# Fitting a nanobody to a phage-related tail protein

The target, a phage-related tail protein from Pseudomonadota, or possibly one domain of it: MTPTFSPAIPLDQPIARGEQTITDLKVRKPGAGELRGLKLTDVLQLDVTALATLLPRISSPTLTTADVNAMDPADLLAVGQEVQVFFLPKAQREADFPTA

The starting nanobody: QVQLVESGGGLVQAGGSLRLSCAASGRTSSINIMGWFRQAPGKEREIVGAILTRSGSTYYADSVRGRVTISRDYAQNTVYLQMNSLKPEDTAVYYCAASETTNVFLLTEPEAYDYWGQGTQVTVSS

Folding the sequences together gives this model.
Amino acid sequence: MTPTFSPAIPLDQPIARGEQTITDLKVRKPGAGELRGLKLTDVLQLDVTALATLLPRISSPTLTTADVNAMDPADLLAVGQEVQVFFLPKAQREADFPTA
Amino acid sequence: QVQLVESGGGLVQAGGSLRLSCAASGRTSSINIMGWFRQAPGKEREIVGAILTRSGSTYYADSVRGRVTISRDYAQNTVYLQMNSLKPEDTAVYYCAASETTNVFLLTEPEAYDYWGQGTQVTVSS
């Protein structure tokens, strides 16, 4: 199964990784295995400890826990919102009928 | 702090299309969700759809799914609602709204939206 990714989330504070700079982040829909050890209520309420555990498992580019803990709070909230989107009731998130 | 101005409403035949615009101005950097709501006579205001301002992720109400598309022109701070295959039941005043909330589960709740436009009338004749 092809994983479902969020649209790219531009970061207000890019993440520096040596010579690499991460300016945009995507997250994919977590599988049940990636949620093991986490309370869904903590994830959906944007608990920072829960996000710091989850995001390294689902982010592209892959973040470390240290990367997540150093994120600008506004960026972390924006990424957390995308995680919440995966748990919304079934809805049309991307048009099957694009503007053409 | 934030001003929203809708445009594009009018009278249209059933089966037709209409594109609504919402121009945002002011301190828009705090806005996390933009939503479109509608209110038919004698009914409560209901969500049509919403867009997350950072990612562009969209949500649509079941009643309009497959017939509407929300898009954004980032350069112009404008959000659009493209409505196709319009039905008389779509007749309503359409409102643009903006929210500072970070809680995506509140996107359907009018009370979660901090700023509202004046509304634009859409009338779909049979």
């Amino acid at each position: 199964m092809t994983p479902t990714f969020s649209p790219a989330i531009p970061l207000d504070q890019p993440i520096a990784r040596g010579e690499q700079t991460i300016t945009d982040l995507k997250v994919r829909k977590p599988g049940a295995g990636e949620l093991r050890g986490l309370k869904l209520t903590d994830v959906l309420q944007l608990d920072v400890t829960a996000l710091a555990t989850l995001l390294p498992r689902i982010s592209s580019p892959t973040l470390t826990t240290a990367d997540v803990n150093a994120m600008d709070p506004a960026d972390l909230l924006a990424v957390g919102q995308e995680v919440q989107v995966f748990f919304l009731p079934k809805a049309q998130r991307e048009a099957d009928f694009p503007t053409a | 702090q934030v001003q929203l101005v809708e445009s594009g409403g009018g009278l249209v035949q059933a089966g037709g299309s209409l594109r609504l615009s919402c121009a945002a101005s002011g301190r828009t950097s705090s806005i996390n969700i933009m939503g479109w709501f509608r209110q038919a006579p004698g009914k409560e205001r209901e969500i049509v759809g919403a867009i997350l301002t950072r990612s562009g992720s969209t949500y649509y109400a079941d009643s309009v799914r497959g017939r509407v598309t929300i898009s954004r022109d980032y350069a112009q701070n404008t959000v659009y609602l493209q409505m196709n295959s319009l039905k008389p039941e779509d007749t309503a005043v359409y409102y643009c709204a903006a929210s500072e909330t970070t809680n995506v589960f509140l996107l359907t709740e009018p009370e979660a939206y901090d700023y509202w436009g004046q509304g634009t009338q859409v009338t779909v004749s049979s």

The site is largely helical. The binder's CDR2 loop meets the target's acidic Asp75 and Glu82, while CDR3 lies across target Gln81 and Gln84 and the hydrophobic Leu44, Phe87 and Leu88. Residues are numbered sequentially along each chain, with no antibody scheme. All structures and outcomes here are computed, from predicted complexes assessed at their interface, rather than measured.

## The CDR2 and CDR3 contacts

The first variant combines S57N, Y59K and L107P. Ser57 hydrogen-bonds to target Glu82, while Tyr59 and Leu107 rest on target Ala91 and Leu88, respectively. With these swaps, the binder is predicted to underperform the starting design. No reliable pose emerges; proline may distort CDR3, but its effect cannot be separated from the others.

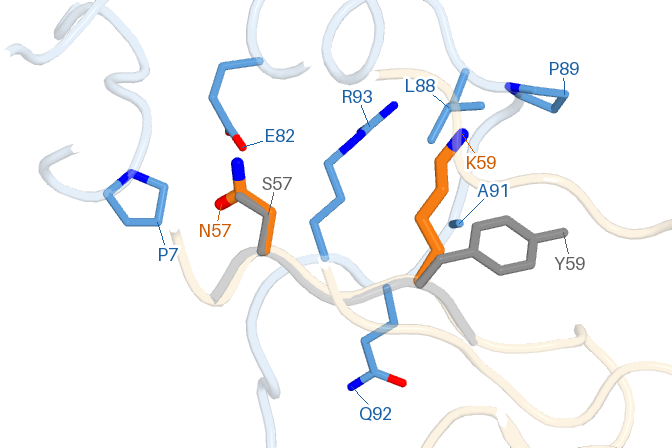
Y59K and S57N on the earlier pose near target Glu82 and Ala91, with old side chains gray, new ones orange and target residues blue. Here and below, any dashes link polar atoms that lie close in one sampled model; some don't hold up in repeat predictions, and the text doesn't count them.

Next come R54N, T102L and V104L. Arg54 forms a salt bridge with target Asp75, Thr102 touches target Leu77, and Val104 lies against target Gln81, Gln84 and Leu88. The set is likely detrimental to binding. Its placement is uncertain, though losing a positive charge beside an aspartate is a plausible cost.

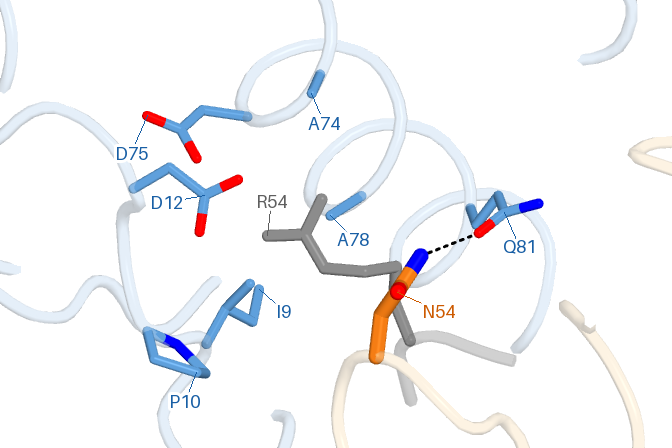
R54N near target Pro10, Asp12 and Asp75.

T58E and Y59L replace a threonine with no stable contact and the tyrosine on target Ala91. Predicted affinity stays about the same, and neither swap is kept. The binder shifts and Leu59 meets target Leu88, perhaps trading one hydrophobic contact for another.

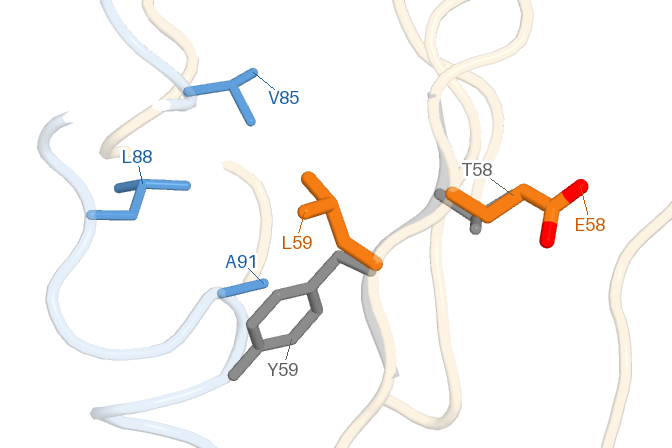
Y59L and T58E near target Val85, Leu88 and Ala91, with the old binder laid onto the new pose.

R54I and S55H replace the arginine paired with target Asp75 and a serine bonded to target Glu82. This variant is expected to underperform the starting design. It cannot be placed confidently, and may miss those partners for the two acids.

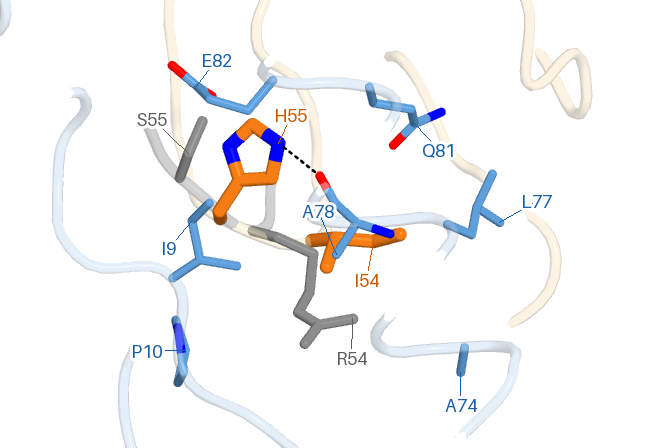
R54I and S55H near target Pro10, Ala78 and Glu82.

S57N, F105L and L107I alter both loops. Ser57 bonds to target Glu82, Phe105 spans target Leu44, Gln84, Phe87 and Leu88, and Leu107 shares that last contact. The combination is predicted to benefit binding greatly and becomes the current lead. Asn57 keeps the bond to target Glu82, adds one to Arg93 and touches Pro7. Leu105 retains only target Leu44, while Ile107 stays on target Leu88. The amide's longer reach may help, although no swap can take sole credit.

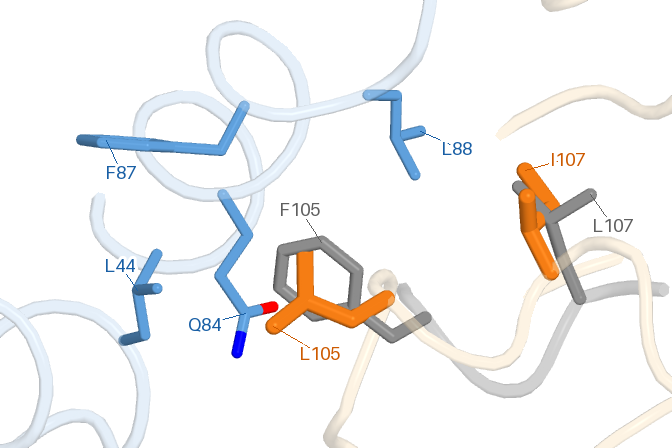
F105L and L107I near target Leu44, Phe87 and Leu88.

S55K, V104F and L105M change the residues facing, in turn, the target's Glu82, its Gln81 and Gln84, and its Leu44. Together they sharply lower predicted affinity. With no dependable pose, crowding by the longer or bulkier side chains is only a conjecture.

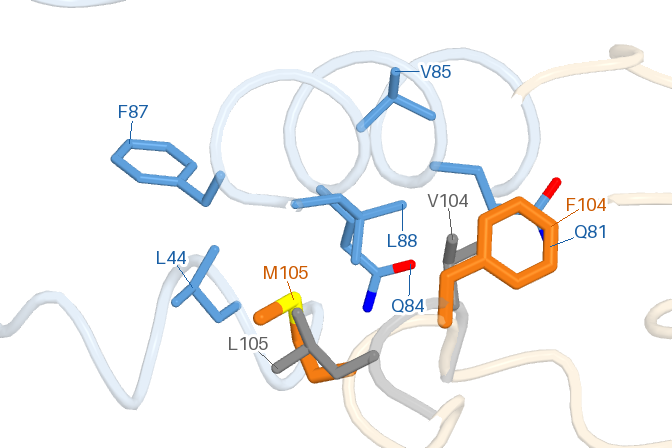
V104F and L105M near target Leu44, Gln81 and Gln84.

## The acidic patch and the hydrophobic patch

I31T and R54K replace an isoleucine with no lasting contact and an arginine that, in the current lead, pairs with target Asp12 and Asp75 and bonds to the target backbone at Pro10 and Ala74. With both swaps, the binder outperforms the lead in prediction and replaces it. Lys54 keeps the salt bridges without the backbone bonds, suggesting that charge matters more here. Thr31 makes no steady contact, but Asn32 gains a bond to target Gln81 and Val104 adds packing on target Val85 and Leu88.

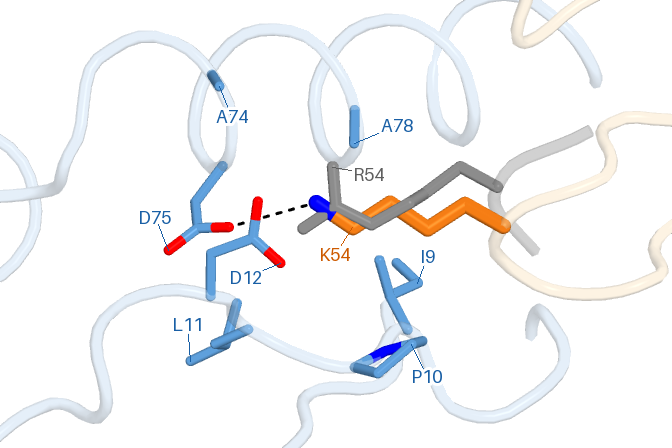
R54K near target Asp12, Asp75 and Ala78.

Y59F and L105H follow. Tyr59 now grazes target Gln92, and Leu105 covers target Leu44, Phe87 and Leu88. The pair is likely detrimental to binding. Phe59 meets target Val85 and Leu88, and His105 adds a bond to the backbone of target Gln84. However, the binder shifts, and its Leu52 and Val104 both leave target Val85. Local gains may therefore cost packing elsewhere.

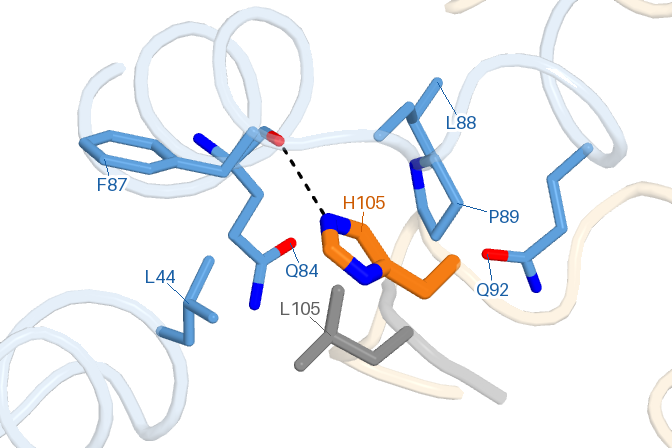
L105H near target Leu44, Gln84, Phe87 and Leu88.

S55Y, Y59G and V104P replace the serine by target Ile9 and Glu82, the tyrosine near target Gln92, and the valine whose backbone bonds to target Gln84. Computed affinity drops steeply, and no pose is trustworthy. Tyrosine may crowd the serine's space, and proline lacks a backbone NH to donate.

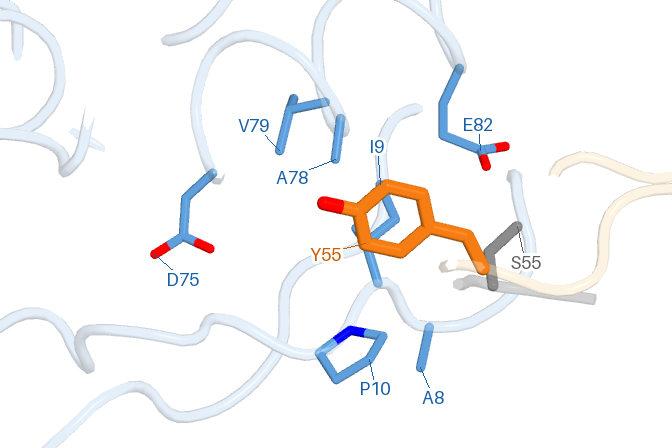
S55Y on the earlier pose near target Ile9, Ala78 and Glu82.

In I33Y, Y59N and L105Y, the first two original residues only brush target Gln81 and Gln92, whereas Leu105 covers the hydrophobic patch. This variant is predicted to fall far short of the current lead. In a shifted pose, Tyr33 finds no steady partner, Tyr105 loses target Phe87 and Leu88, and Val104 loses target Val85 and Leu88. Poorer hydrophobic coverage may be responsible.

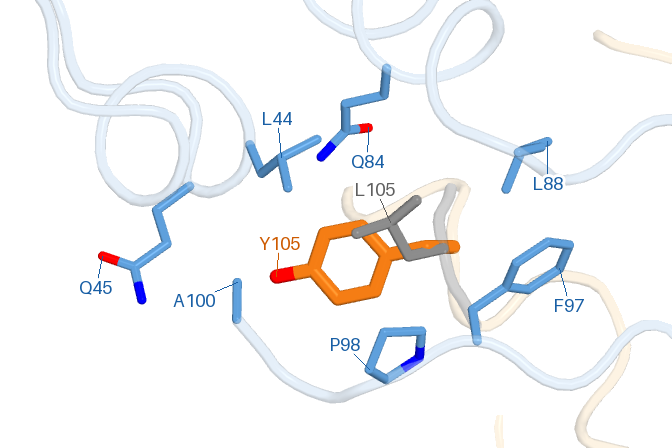
L105Y near target Leu44, Gln84 and Leu88.

Y59H, T102L and L105V alter the light touch on target Gln92, the packing on target Leu77 and the hydrophobic patch contact. They are likely beneficial for binding and give the new lead. His59 reaches target Leu88, Leu102 keeps only its backbone bond to target Gln81, and Val105 rests on target Phe87. As the binder shifts, its Ile33 and Glu100 engage target Gln81 and its framework Asp62 meets target Glu94. The gain may come from this broader fit.

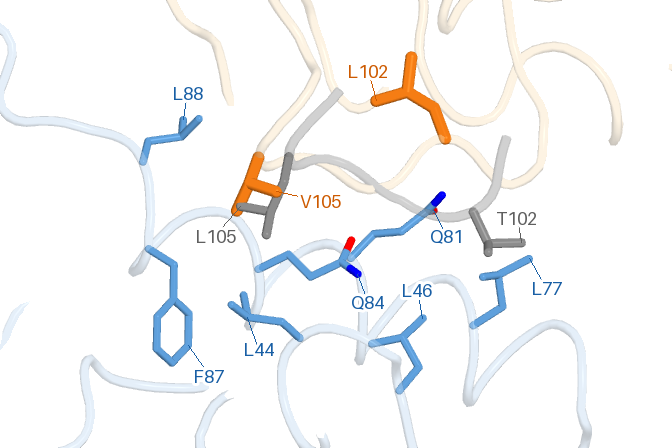
L105V and T102L near target Leu77, Gln81 and Phe87.

I33F, V105I and I107L change residues lying on target Gln81, Phe87 and Leu88, respectively. They greatly lower predicted affinity. Phe33 loses its contact, Ile105 moves to target Gln84 and Leu88, and Leu107 holds target Leu88. The binder's Ser55 and Asp62 also lose packing, so the altered pose may spread the damage.

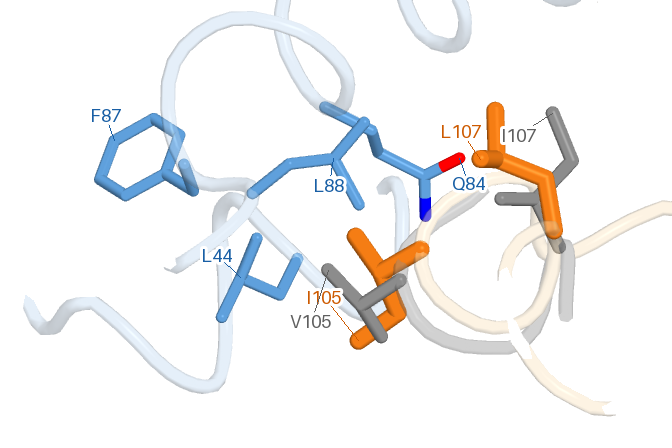
V105I and I107L near target Gln84, Phe87 and Leu88.

## Around the target's Gln81, Glu82 and Gln84

L52D and E100D replace a leucine nestled against target Gln81, Glu82 and Val85, and a glutamate whose backbone bonds to target Gln81. The binder is expected to underperform the current lead badly. Its pose is unresolved, but Asp52 would plausibly sacrifice packing and repel target Glu82.

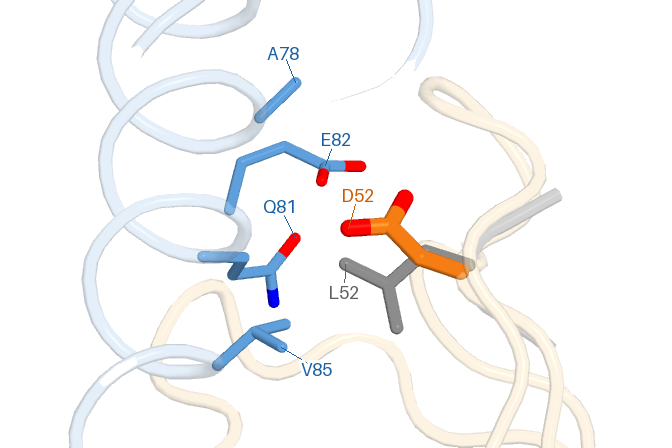
L52D on the earlier pose near target Gln81, Glu82 and Val85.

L52I, N57S and N103P change that leucine and two asparagines: Asn57 contacts target Pro7 and Glu82, and Asn103 bonds to target Gln84 and the Leu44 backbone. The set is likely very detrimental to binding. No convincing pose results, possibly because proline cannot supply Asn103's side-chain bonds.

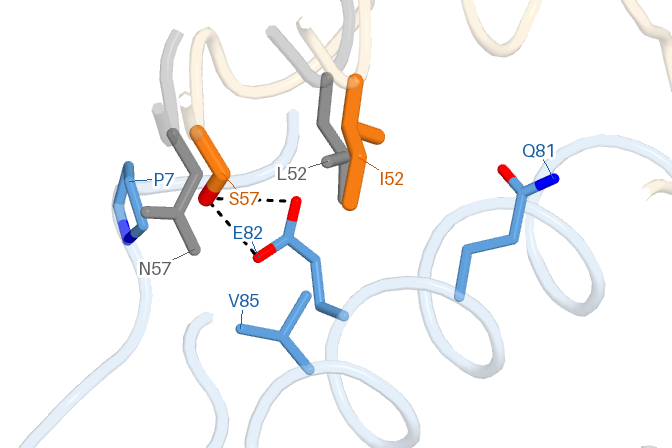
L52I and N57S near target Pro7, Glu82 and Val85.

L52Q, N103H and V105L alter the same leucine and Asn103, plus the valine on target Phe87. Modelled affinity falls sharply, with no reliable placement. Since earlier leads tolerate Leu105, suspicion rests more on the other two swaps.

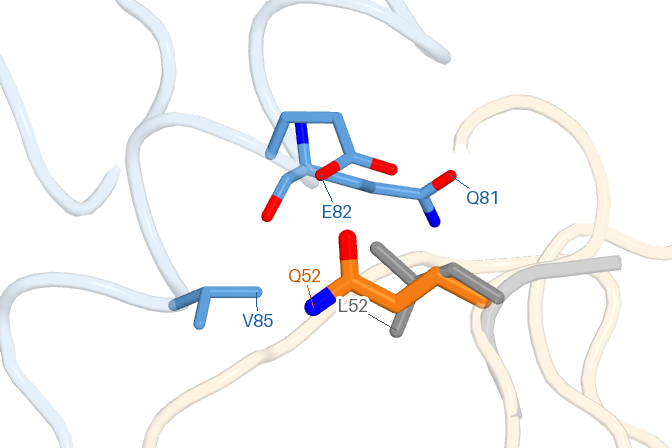
L52Q on the earlier pose near target Gln81, Glu82 and Val85.

N32T, K54V and S55Y replace the polar partners of target Gln81, Asp12 and Glu82, respectively. With them, the binder is predicted to trail the current lead by a wide margin. The pose is uncertain; lost charge and added bulk could both contribute.

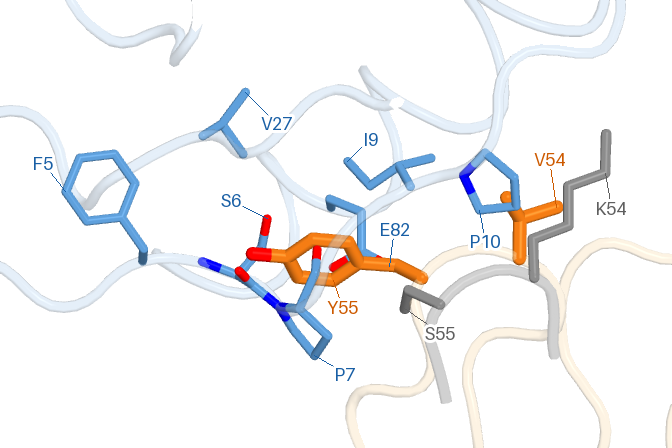
S55Y and K54V on the earlier pose near target Pro7, Ile9 and Glu82.

## The whole interface

The best design carries I31T, R54K, S57N, Y59H, T102L, F105V and L107I, and is predicted to bind far better than the start.

Its sequence: QVQLVESGGGLVQAGGSLRLSCAASGRTSSTNIMGWFRQAPGKEREIVGAILTKSGNTHYADSVRGRVTISRDYAQNTVYLQMNSLKPEDTAVYYCAASETLNVVLITEPEAYDYWGQGTQVTVSS

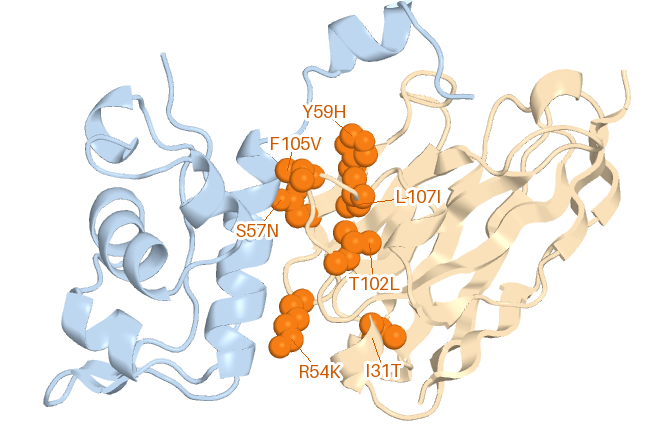
The final complex, with the target pale blue, the binder pale orange and side chains that differ from the start as orange spheres.

In CDR2, the predictions favor a positive charge at 54 near target Asp12, a small serine at 55 and an asparagine at 57 for target Glu82, and leucine at 52 against target Val85. The binder's Asn32, Ile33 and CDR3 backbone engage target Gln81, while its Asn103 and the Val104 backbone bond to target Gln84. Aliphatic side chains at binder positions 104, 105 and 107, joined by His59, cover target Val85, Phe87 and Leu88.

The predictions disfavor variants with a neutral residue at binder position 54, bulk at 55, aromatics at 33, polar rings at 105, proline in these CDR3 contacts, or replacements for Leu52, Asn103 or Val104. Because every swap comes with others, each preference remains an inference.